# An antibody Fv against a Bacillaceae PepSY domain-containing protein

The target, a PepSY domain-containing protein from Bacillaceae: MAWKKWLVGVAVGAAAVCAIRAASRPALLPPEKALAMAKQSLSGTRPIRGSWIQSAPERYEKNGLTYTVYRGGICRDDRDDEFWVNAYTGTIVDTKPL

The starting Fv, with heavy (HC) and light (LC) chains each numbered sequentially: VH: EVQLVQSGPELKKPGASVKVSCKASGYTFTSKTMNWVRQAPGQGLEWMGWIAGGTGAPTYADDFKGRFVFSLDTSVSTAYLQISSLKAEDTAVYYCERMFGLGNWGQGTLVTVSS VL: DIQVTQSPSSLSASVGDRVTITCITSTDVGNELNWYQQKPGKVPKLLISGADILEPGVPSRFSGSGSGTDFTLTISSLQPEDVATYYCLQSYNKLGTFGQGTKVEIK

This is the structural model for those sequences.
Amino acid sequence: MAWKKWLVGVAVGAAAVCAIRAASRPALLPPEKALAMAKQSLSGTRPIRGSWIQSAPERYEKNGLTYTVYRGGICRDDRDDEFWVNAYTGTIVDTKPL
Amino acid sequence: EVQLVQSGPELKKPGASVKVSCKASGYTFTSKTMNWVRQAPGQGLEWMGWIAGGTGAPTYADDFKGRFVFSLDTSVSTAYLQISSLKAEDTAVYYCERMFGLGNWGQGTLVTVSS
Amino acid sequence: DIQVTQSPSSLSASVGDRVTITCITSTDVGNELNWYQQKPGKVPKLLISGADILEPGVPSRFSGSGSGTDFTLTISSLQPEDVATYYCLQSYNKLGTFGQGTKVEIK
């Protein structure tokens, strides 16, 4: 279940404010979740036989925009590809043949 | 069917160099990565790293940064492992293997380093 | 570096016994763990990929389970031809790490 938010144990004072205040800031996806999402997005007609992801996020520029990404790879029977997955959203930013 | 055929055994003296080859067939060589794995006599498997078939970009495990060099010749669908400044502890069987669970291993190349 | 601790280092069992081999990784690797069999004098052979996917041609007595950090290879009924050394490999972080191996013998 996707209710995963960190927080600081904070009183509810004006209630709505101090109970949960981390929810408005984006958090990096755990690399293993980003990998799972990337594999789902890149799952074509051929099964993915192996995959990897680098756990340290990096900056990646594409079309004049800079993203925070995880770099990874997927192996299929016919072709291996490198991918860059958005570390906040799990959406694919780019792929290239390895 | 996919085949990985490695070069024959090598007997070398300390300080020499060796180049092990791994000729691939049965698939598009430039579309796949190639792993290298070492096994010293009576020891377990050690993952050395891999080389991307398209870009030729190598990745080395920490213990194999330096004297170990991966390369490719795409015109003959062959991957190479070169080891320079050979030491006795480099005595091992060296395997090439298609990356990540595809199940295709070369037959291994025994490199013996002895004075 | 992701460390992989494989246990036991060796075991001896009778034909027909259930055998289990474990691998524990130092960080969460999802399901990116493979199992290999190496018979004496032979090249390694992939048995299981993705923690639990049995490779074609591998007997159904072999199975894998686990995710995250704890993984198990099971041989439901040990056969004489299963005498081998078994290795796990994590592949999650671009740089693989083999476990130390488990030598399986028949008593």
């Amino acid at each position: 279940m996707a209710w995963k938010k960190w927080l600081v144990g904070v009183a509810v004072g004006a209630a709505a404010v101090c109970a949960i205040r981390a929810a408005s800031r984006p958090a990096l996806l755990p690399p293993e979740k980003a990998l799972a999402m990337a594999k789902q997005s890149l799952s074509g007609t051929r099964p993915i036989r192996g995959s990897w992801i680098q756990s340290a996020p990096e900056r990646y520029e594409k079309n004049g925009l800079t993203y925070t990404v995880y770099r990874g790879g997927i192996c299929r029977d016919d072709r291996d590809d490198e991918f860059w997955v958005n570390a906040y959203t799990g959406t694919i930013v780019d792929t290239k043949p390895l | 069917e996919v085949q990985l055929v490695q070069s024959g055994p090598e007997l070398k003296k300390p300080g020499a160099s060796v180049k092990v080859s791994c000729k691939a067939s049965g698939y598009t060589f430039t579309s796949k990565t190639m792993n290298w794995v070492r096994q010293a006599p009576g020891q377990g498997l050690e993952w050395m790293g891999w080389i991307a078939g398209g870009t030729g970009a190598p990745t080395y495990a920490d213990d194999f940064k330096g004297r170990f060099v991966f390369s490719l010749d795409t015109s003959v669908s062959t991957a190479y492992l070169q080891i320079s400044s050979l030491k006795a502890e480099d005595t091992a069987v060296y395997y090439c293997e298609r990356m990540f669970g595809l199940g295709n291993w070369g037959q291994g190349t025994l490199v013996t380093v002895s004075s | 570096d992701i460390q992989v601790t494989q246990s036991p280092s060796s075991l001896s069992a009778s034909v027909g016994d259930r055998v289990t081999i474990t691998c524990i990784t130092s960080t969460d690797v999802g399901n990116e763990l493979n199992w290999y069999q190496q018979k004496p004098g032979k090249v390694p052979k992939l048995l299981i990929s993705g923690a639990d996917i049995l490779e074609p041609g591998v007997p159904s007595r072999f199975s894998g389970s686990g995710s995250g950090t704890d993984f198990t290879l099971t041989i439901s009924s040990l056969q004489p031809e299963d005498v081998a050394t078994y290795y796990c490999l994590q592949s999650y972080n671009k740089l693989g790490t083999f476990g130390q191996g488990t030598k399986v013998e028949i008593k």

All structures and binding outcomes here were computed, and none was tested by experiment.

Variant 1. HC K32S + HC T33A + LC K94R altered the starting design. In CDR-H1, HC Lys32 had formed a salt bridge, and HC Thr33 a side-chain hydrogen bond, with target Asp80. In CDR-L3, LC Lys94 had rested on target Trp52 and Gln54, near Arg71. The mutant looked like a large step backward in prediction. No reliable pose emerged, perhaps because Asp80 had lost polar partners.

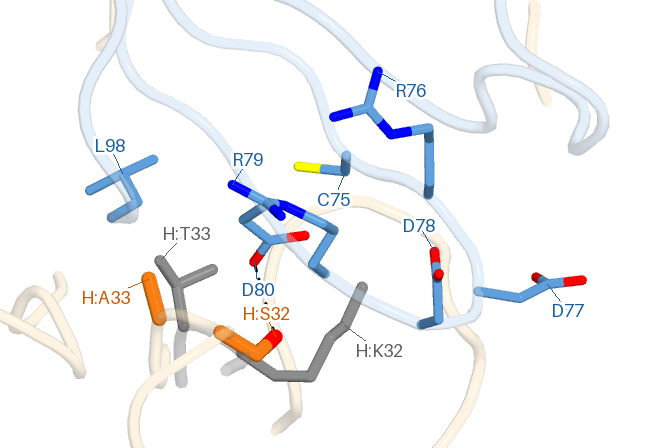
HC K32S + HC T33A near target Arg79 and Asp80, with old side chains gray, new ones orange and target residues blue. Only one of the repeated predictions is pictured each time, with dashes for its possible hydrogen bonds; the description keeps to bonds found in a majority of the models.

Variant 2. HC T33I + LC E32P + LC S91F + LC Y92I came next. HC Thr33 had bonded to target Asp80, and LC Glu32 (CDR-L1) to Lys39 and Ser51. LC Ser91 had grazed Ser51 and Trp52, while LC Tyr92 had lain against Pro31, Glu32, Leu35 and Ile53. Predicted binding was worse than that of the running best, still the starting design. LC Ile92 made no lasting contact, and HC Ile33 and LC Pro32 could not form side-chain hydrogen bonds. These losses probably outweighed their new packing.

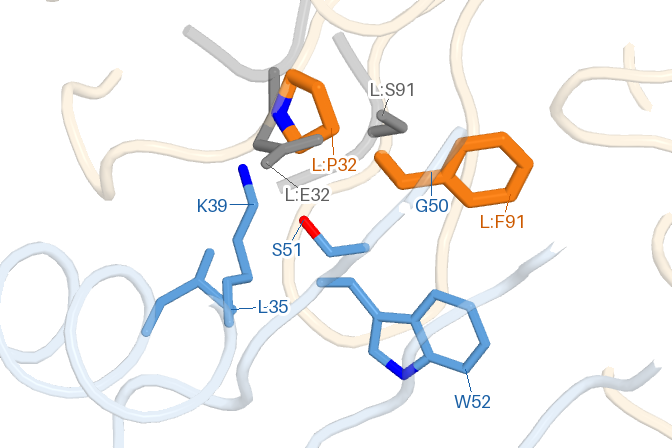
LC E32P + LC S91F near target Lys39, Ser51 and Trp52.

Variant 3. In HC T55S + LC I53L + LC K94I, the replaced HC Thr55 (CDR-H2) had shared a backbone hydrogen bond with target Leu98. LC Ile53 (CDR-L2) had made no lasting contact, and LC Lys94 had touched target Trp52 and Gln54. With these mutations, the binder was predicted to bind far less tightly. The model settled on no dependable pose, leaving the cause unexplained.

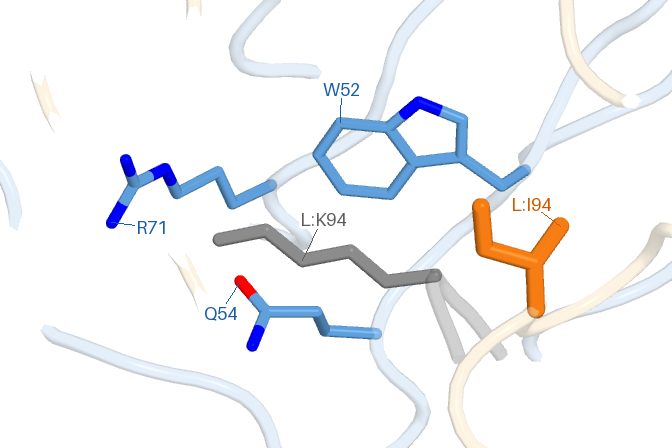
LC K94I laid onto the earlier pose, near target Trp52, Gln54 and Arg71.

Variant 4. HC K32F + HC F100L + LC E32S replaced the salt-bridge partners of target Asp80 and Lys39, along with the CDR-H3 ring that had packed against Trp52 and Cys75. Computed binding was much lower, and the pose was uncertain. Phenylalanine could not balance the charge of Asp80, a plausible cost, though no mutation was isolated.

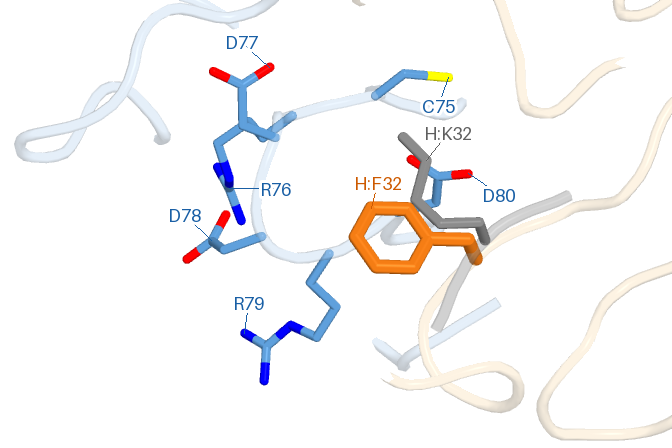
HC K32F near target Arg76, Arg79 and Asp80.

Variant 5. HC T33Q + LC Y92F changed the threonine bonded to target Asp80 and the tyrosine bonded to the backbone of target Glu32. The modelled result looked like a wash, and the starting design was retained. Those side-chain bonds disappeared, but HC Gln33 kept its backbone bond to Asp80, and LC Phe92 kept the ring packing and the backbone bond to target Ile53. Neither hydroxyl seemed essential here.

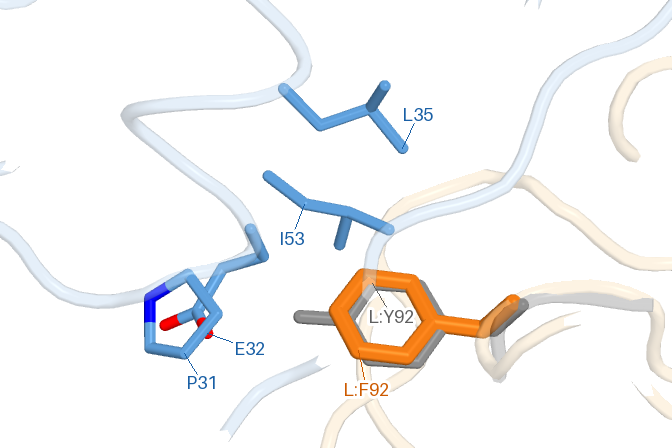
LC Y92F near target Pro31, Glu32, Leu35 and Ile53.

Variant 6. LC S91I + LC N93D + LC K94T all fell in CDR-L3. LC Ser91 and LC Asn93 had only brushed the target's Ser51–Ile53 strand, whereas LC Lys94 had packed against Trp52 and Gln54. Expected binding was far worse than that of the running best. No credible pose was found, so contacts offered no explanation.

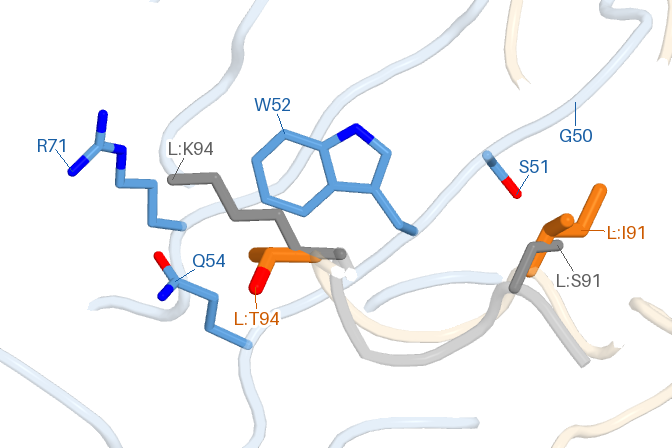
LC S91I + LC K94T laid onto the earlier pose, near target Ser51, Trp52 and Gln54.

Variant 7. HC S31H + LC D28G + LC K94I touched three loops. HC Ser31 had contacted target Asp78, Arg79 and Asp80. LC Asp28 had sat near target Glu32, and LC Lys94 near Arg71, each beside a like charge. The binder appeared, in the model, to bind more tightly, and became the running best. HC His31 and LC Ile94 preserved the packing, while the LC Gly30 backbone gained a hydrogen bond to target Glu32. Relief of charge repulsion was the likely benefit. The presence of LC K94I here suggested that variant 3 had suffered from its other mutations.

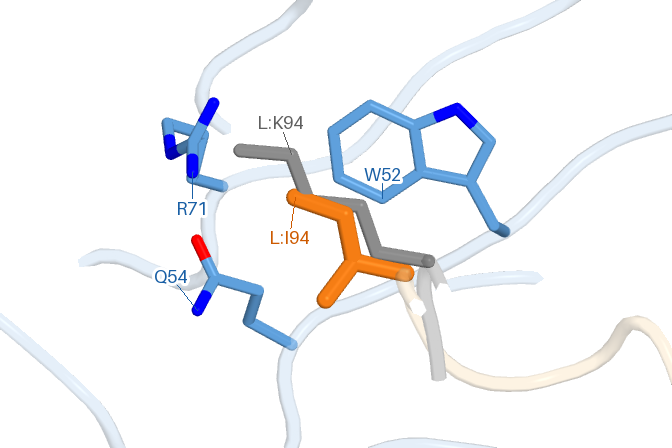
LC K94I near target Trp52, Gln54 and Arg71.

Variant 8. HC G101Y + LC G30H enlarged two glycines. HC Gly101 (CDR-H3) had made no lasting contact, and LC Gly30 had bonded to target Glu32. For this pair, predicted binding was sharply lower. HC Tyr101 reached target Arg49, Cys75 and Arg76, but the Glu32 bond vanished and HC Phe100 left Cys75. The added bulk apparently displaced useful contacts.

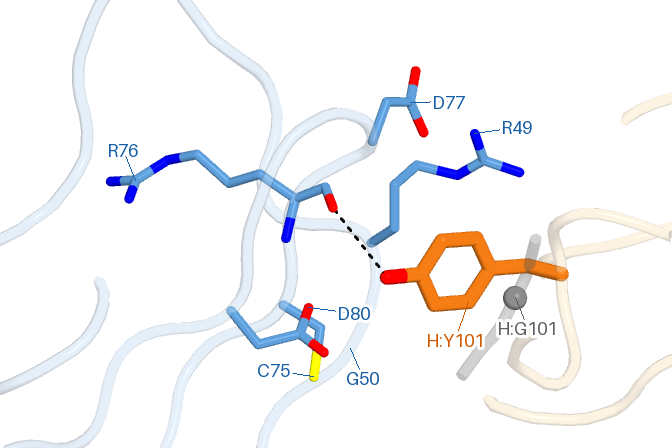
HC G101Y near target Arg49, Cys75 and Arg76.

Variant 9. HC H31F + HC K32I + HC F100W + LC E55R altered the CDR-H1 contacts with target Arg79 and Asp80, the ring against Gly50, Trp52 and Cys75, and a CDR-L2 salt bridge with Arg49. The prediction pointed to a major step backward, with no trustworthy pose. Removing the partner of Asp80 while turning a positive charge toward Arg49 was probably costly.

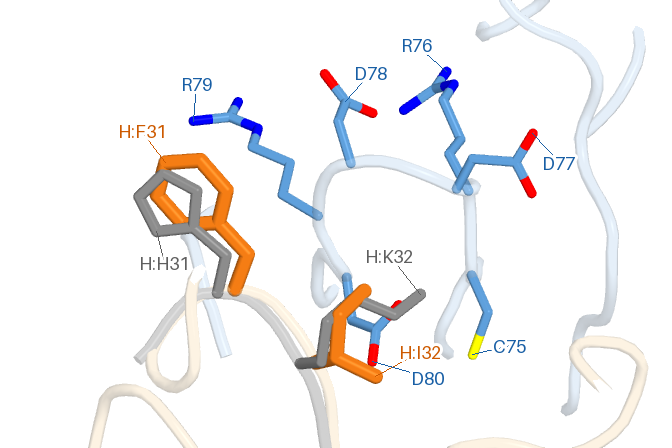
HC H31F + HC K32I laid onto the earlier pose, near target Asp78, Arg79 and Asp80.

Variant 10. HC G54V + HC R98Q + HC G101R replaced a glycine backbone-bonded to target Leu98, an arginine grazing Asp77 and a glycine with no lasting contact. Modelled binding fell far below that of the running best. The Fv adopted a different pose, in which HC Arg101 engaged target Asp77 but HC Val54 lacked the Leu98 bond. The original arrangement may have required one or both glycines.

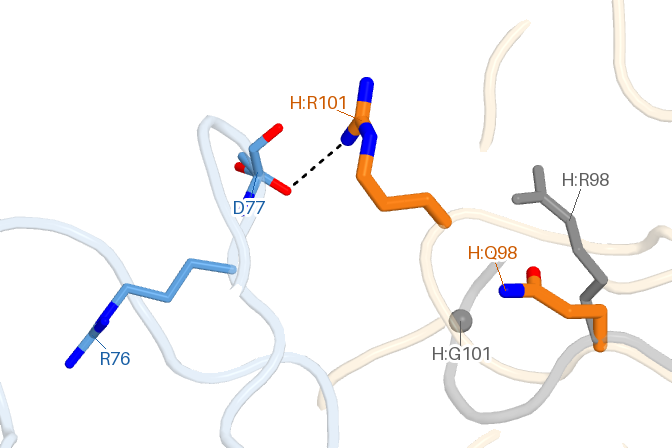
HC R98Q + HC G101R near target Arg76 and Asp77, with the old binder laid onto the new pose.

Variant 11. HC G53R + HC F100L + HC G101L changed a glycine at the edge of target Leu98, the ring against Gly50, Trp52 and Cys75, and the neighboring CDR-H3 glycine. The binder was expected to bind much less tightly. The pose shifted, HC Leu100 held only Cys75, and the enlarged glycine positions gained nothing. Leucine seemed a poor substitute for the broad aromatic face.

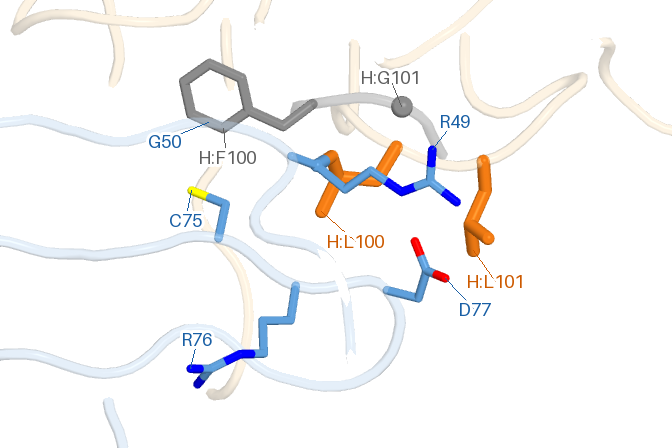
HC F100L + HC G101L near target Gly50 and Cys75, with the old binder laid onto the new pose.

Variant 12. HC A52V + HC L102D altered residues that had packed against target Leu98 and Arg49, respectively. Computed binding was lower. HC Val52 additionally reached target Trp52, but HC Asp102 formed no salt bridge with Arg49 and lost touch altogether. The pose moved, and despite new contacts elsewhere, CDR-H1 lost packing against target Arg79 and Asp80, which may have explained the decline.

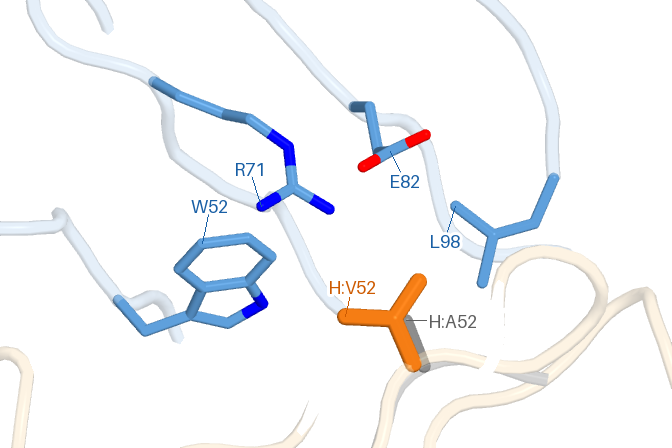
HC A52V near target Trp52 and Leu98, with the old binder laid onto the new pose.

Variant 13. HC L102H + LC S91R + LC Y92Q + LC N93D changed both third loops. HC Leu102 had leaned on target Arg49, LC Tyr92 had covered Pro31, Glu32, Leu35 and Ile53, and its two neighbors had made only light contact. The mutant looked like an improvement in prediction and became the running best. HC His102 kept the packing and added hydrogen bonds to target Arg49 and Asp77. LC Gln92 retained Glu32, Leu35 and the Ile53 backbone bond, while LC Arg91 and LC Asp93 stayed peripheral. Histidine's polar ring plausibly suited its charged neighbors, though it was not tested alone.

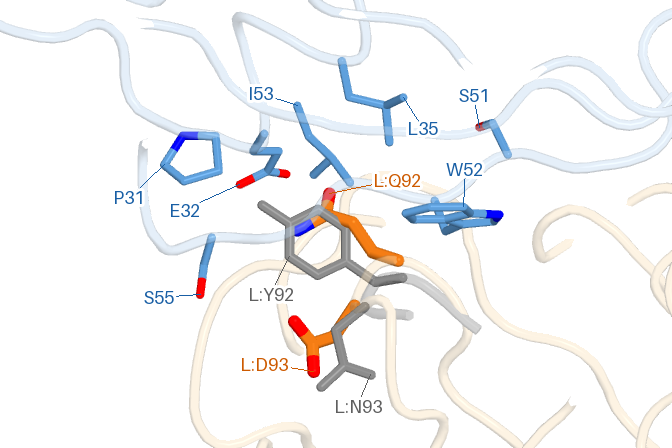
LC Y92Q + LC N93D near target Glu32, Leu35 and Ile53.

Variant 14. HC H31Q + HC T33Q + LC G30Y replaced residues hydrogen-bonded to target Asp78–Asp80 in the HC and to target Glu32 in the LC. Predicted binding was far worse than that of the running best. Those bonds disappeared, as did the hold of HC Thr55 on target Leu98. Since HC T33Q had been tolerated in variant 5, the other mutations were likelier causes, although the background differed.

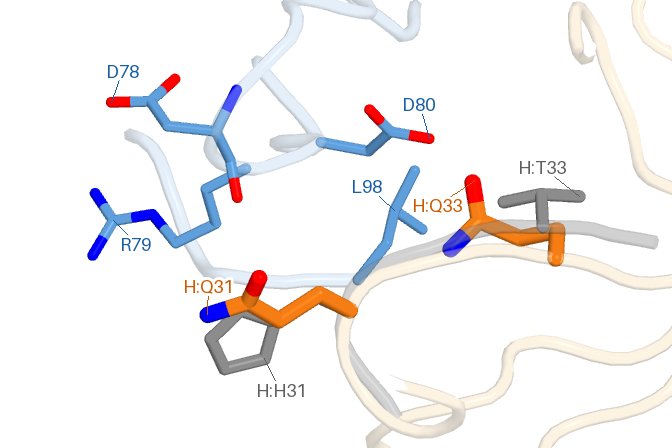
HC H31Q + HC T33Q near target Asp78, Arg79 and Asp80.

Variant 15. HC A57K + LC E32G changed a CDR-H2 alanine with no lasting contact and the glutamate bonded to target Lys39 and Ser51. With this pair, the binder was predicted to bind more tightly, and it became the running best. The contacts did not explain the gain: LC Gly32 gave up the salt bridge, and HC Lys57 lay near the like charge of target Arg71.

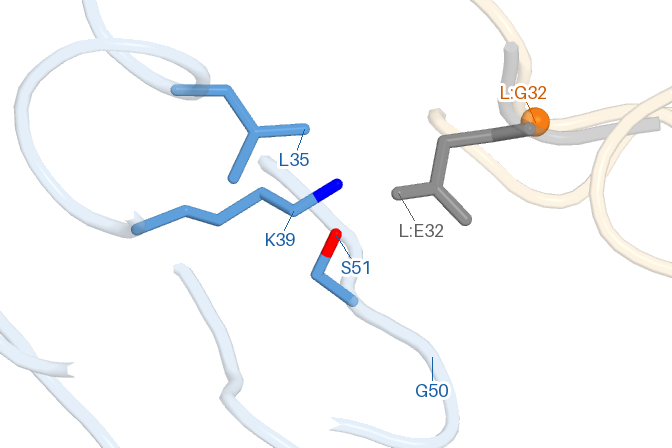
LC E32G near target Leu35, Lys39 and Ser51.

Variant 16. HC M99K + LC G30D + LC S49Y + LC I94L followed. HC Met99 had skimmed target Trp52 and Cys75, and framework LC Ser49 had skimmed Arg49. LC Gly30 and LC Ile94 had bonded through their backbones to target Glu32 and Ile53, respectively. Modelled binding was much lower. LC Tyr49 engaged Arg49 and LC Asn31 reached Lys39, but the backbone bonds were lost and LC Leu94 left target Gln54. The new contacts apparently could not compensate.

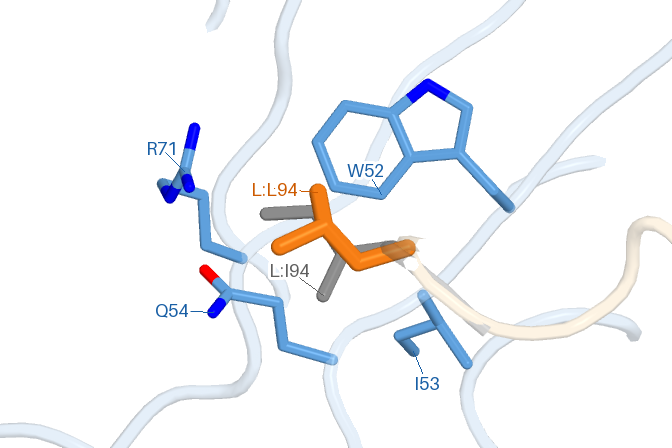
LC I94L near target Trp52, Ile53 and Gln54.

Variant 17. HC H31L + LC G28H + LC N31Y + LC Q92N replaced the histidine bonded to target Asp78 and Arg79, two CDR-L1 residues brushing Glu32 and Lys39, and the glutamine packed against Glu32 and Leu35. The mutant looked like a large computed setback. HC Leu31 lost the polar side-chain contacts, the shorter LC Asn92 lost its packing, and HC His102 lost its bond to target Asp77. The damage was probably cumulative.

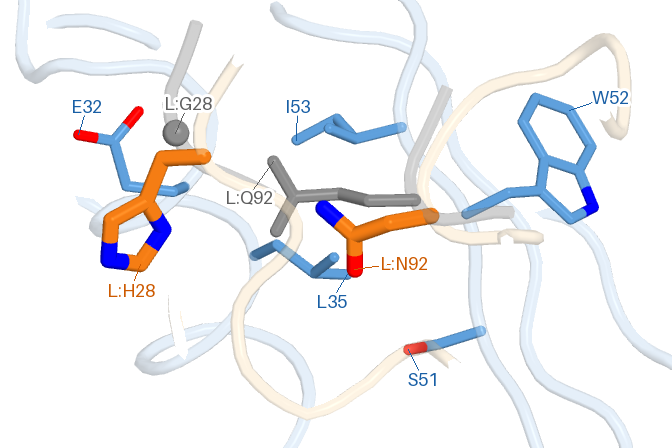
LC G28H + LC Q92N near target Glu32, Leu35 and Ile53.

Variant 18. HC K57T + LC V29I + LC R91Y + LC I94L changed the lysine near target Arg71, residues grazing Glu32 and Ser51–Trp52, and the isoleucine against Trp52–Gln54. Expected binding was far worse than that of the running best. LC Leu94 again lacked the backbone bond to target Ile53, while CDR-H3 lost contacts with Arg49 and Ser51. Isoleucine's β-branch may have held the backbone better than leucine did.

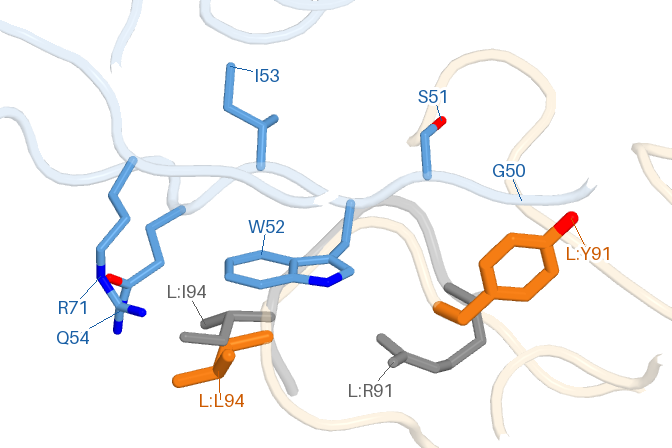
LC R91Y + LC I94L near target Ser51, Trp52, Ile53 and Gln54.

Variant 15 was the best overall, predicted to bind far better than the start, with a confidently modelled interface. It carried HC S31H + A57K + L102H and LC D28G + E32G + S91R + Y92Q + N93D + K94I.

Its sequence: VH: EVQLVQSGPELKKPGASVKVSCKASGYTFTHKTMNWVRQAPGQGLEWMGWIAGGTGKPTYADDFKGRFVFSLDTSVSTAYLQISSLKAEDTAVYYCERMFGHGNWGQGTLVTVSS VL: DIQVTQSPSSLSASVGDRVTITCITSTGVGNGLNWYQQKPGKVPKLLISGADILEPGVPSRFSGSGSGTDFTLTISSLQPEDVATYYCLQRQDILGTFGQGTKVEIK

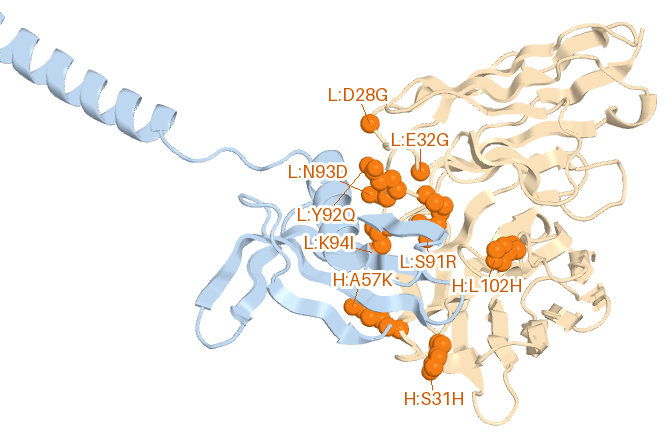
The final complex, with the target pale blue, the binder pale orange and side chains differing from the start as orange spheres.

Although mutations were always tested in groups, the predictions favored a recognizable pattern. The target's Arg76–Asp80 segment was best met by polar side chains: histidine at HC 31, lysine at HC 32 to pair with Asp80, and threonine at HC 33. Target Leu98 took backbone bonds from HC Gly54 and HC Thr55. Around target Arg49 and Cys75, the preferred arrangement was phenylalanine at HC 100, glycine at HC 101, histidine at HC 102 reaching Asp77, and glutamate at LC 55 balancing Arg49.

Along the target's Trp52–Gln54 stretch, the predictions favored isoleucine at LC 94 and, at LC 92, glutamine or an aromatic ring that reached the Glu32–Leu35 helix while preserving the backbone bond to Ile53. Small, uncharged residues at LC 28 and LC 30 suited the surroundings of target Glu32, and the salt bridge to target Lys39 was dispensable. The predictions disfavored variants that enlarged HC Gly101 or LC Gly30, replaced HC Lys32 or HC Phe100, or put leucine at LC 94, even when they gained contacts elsewhere.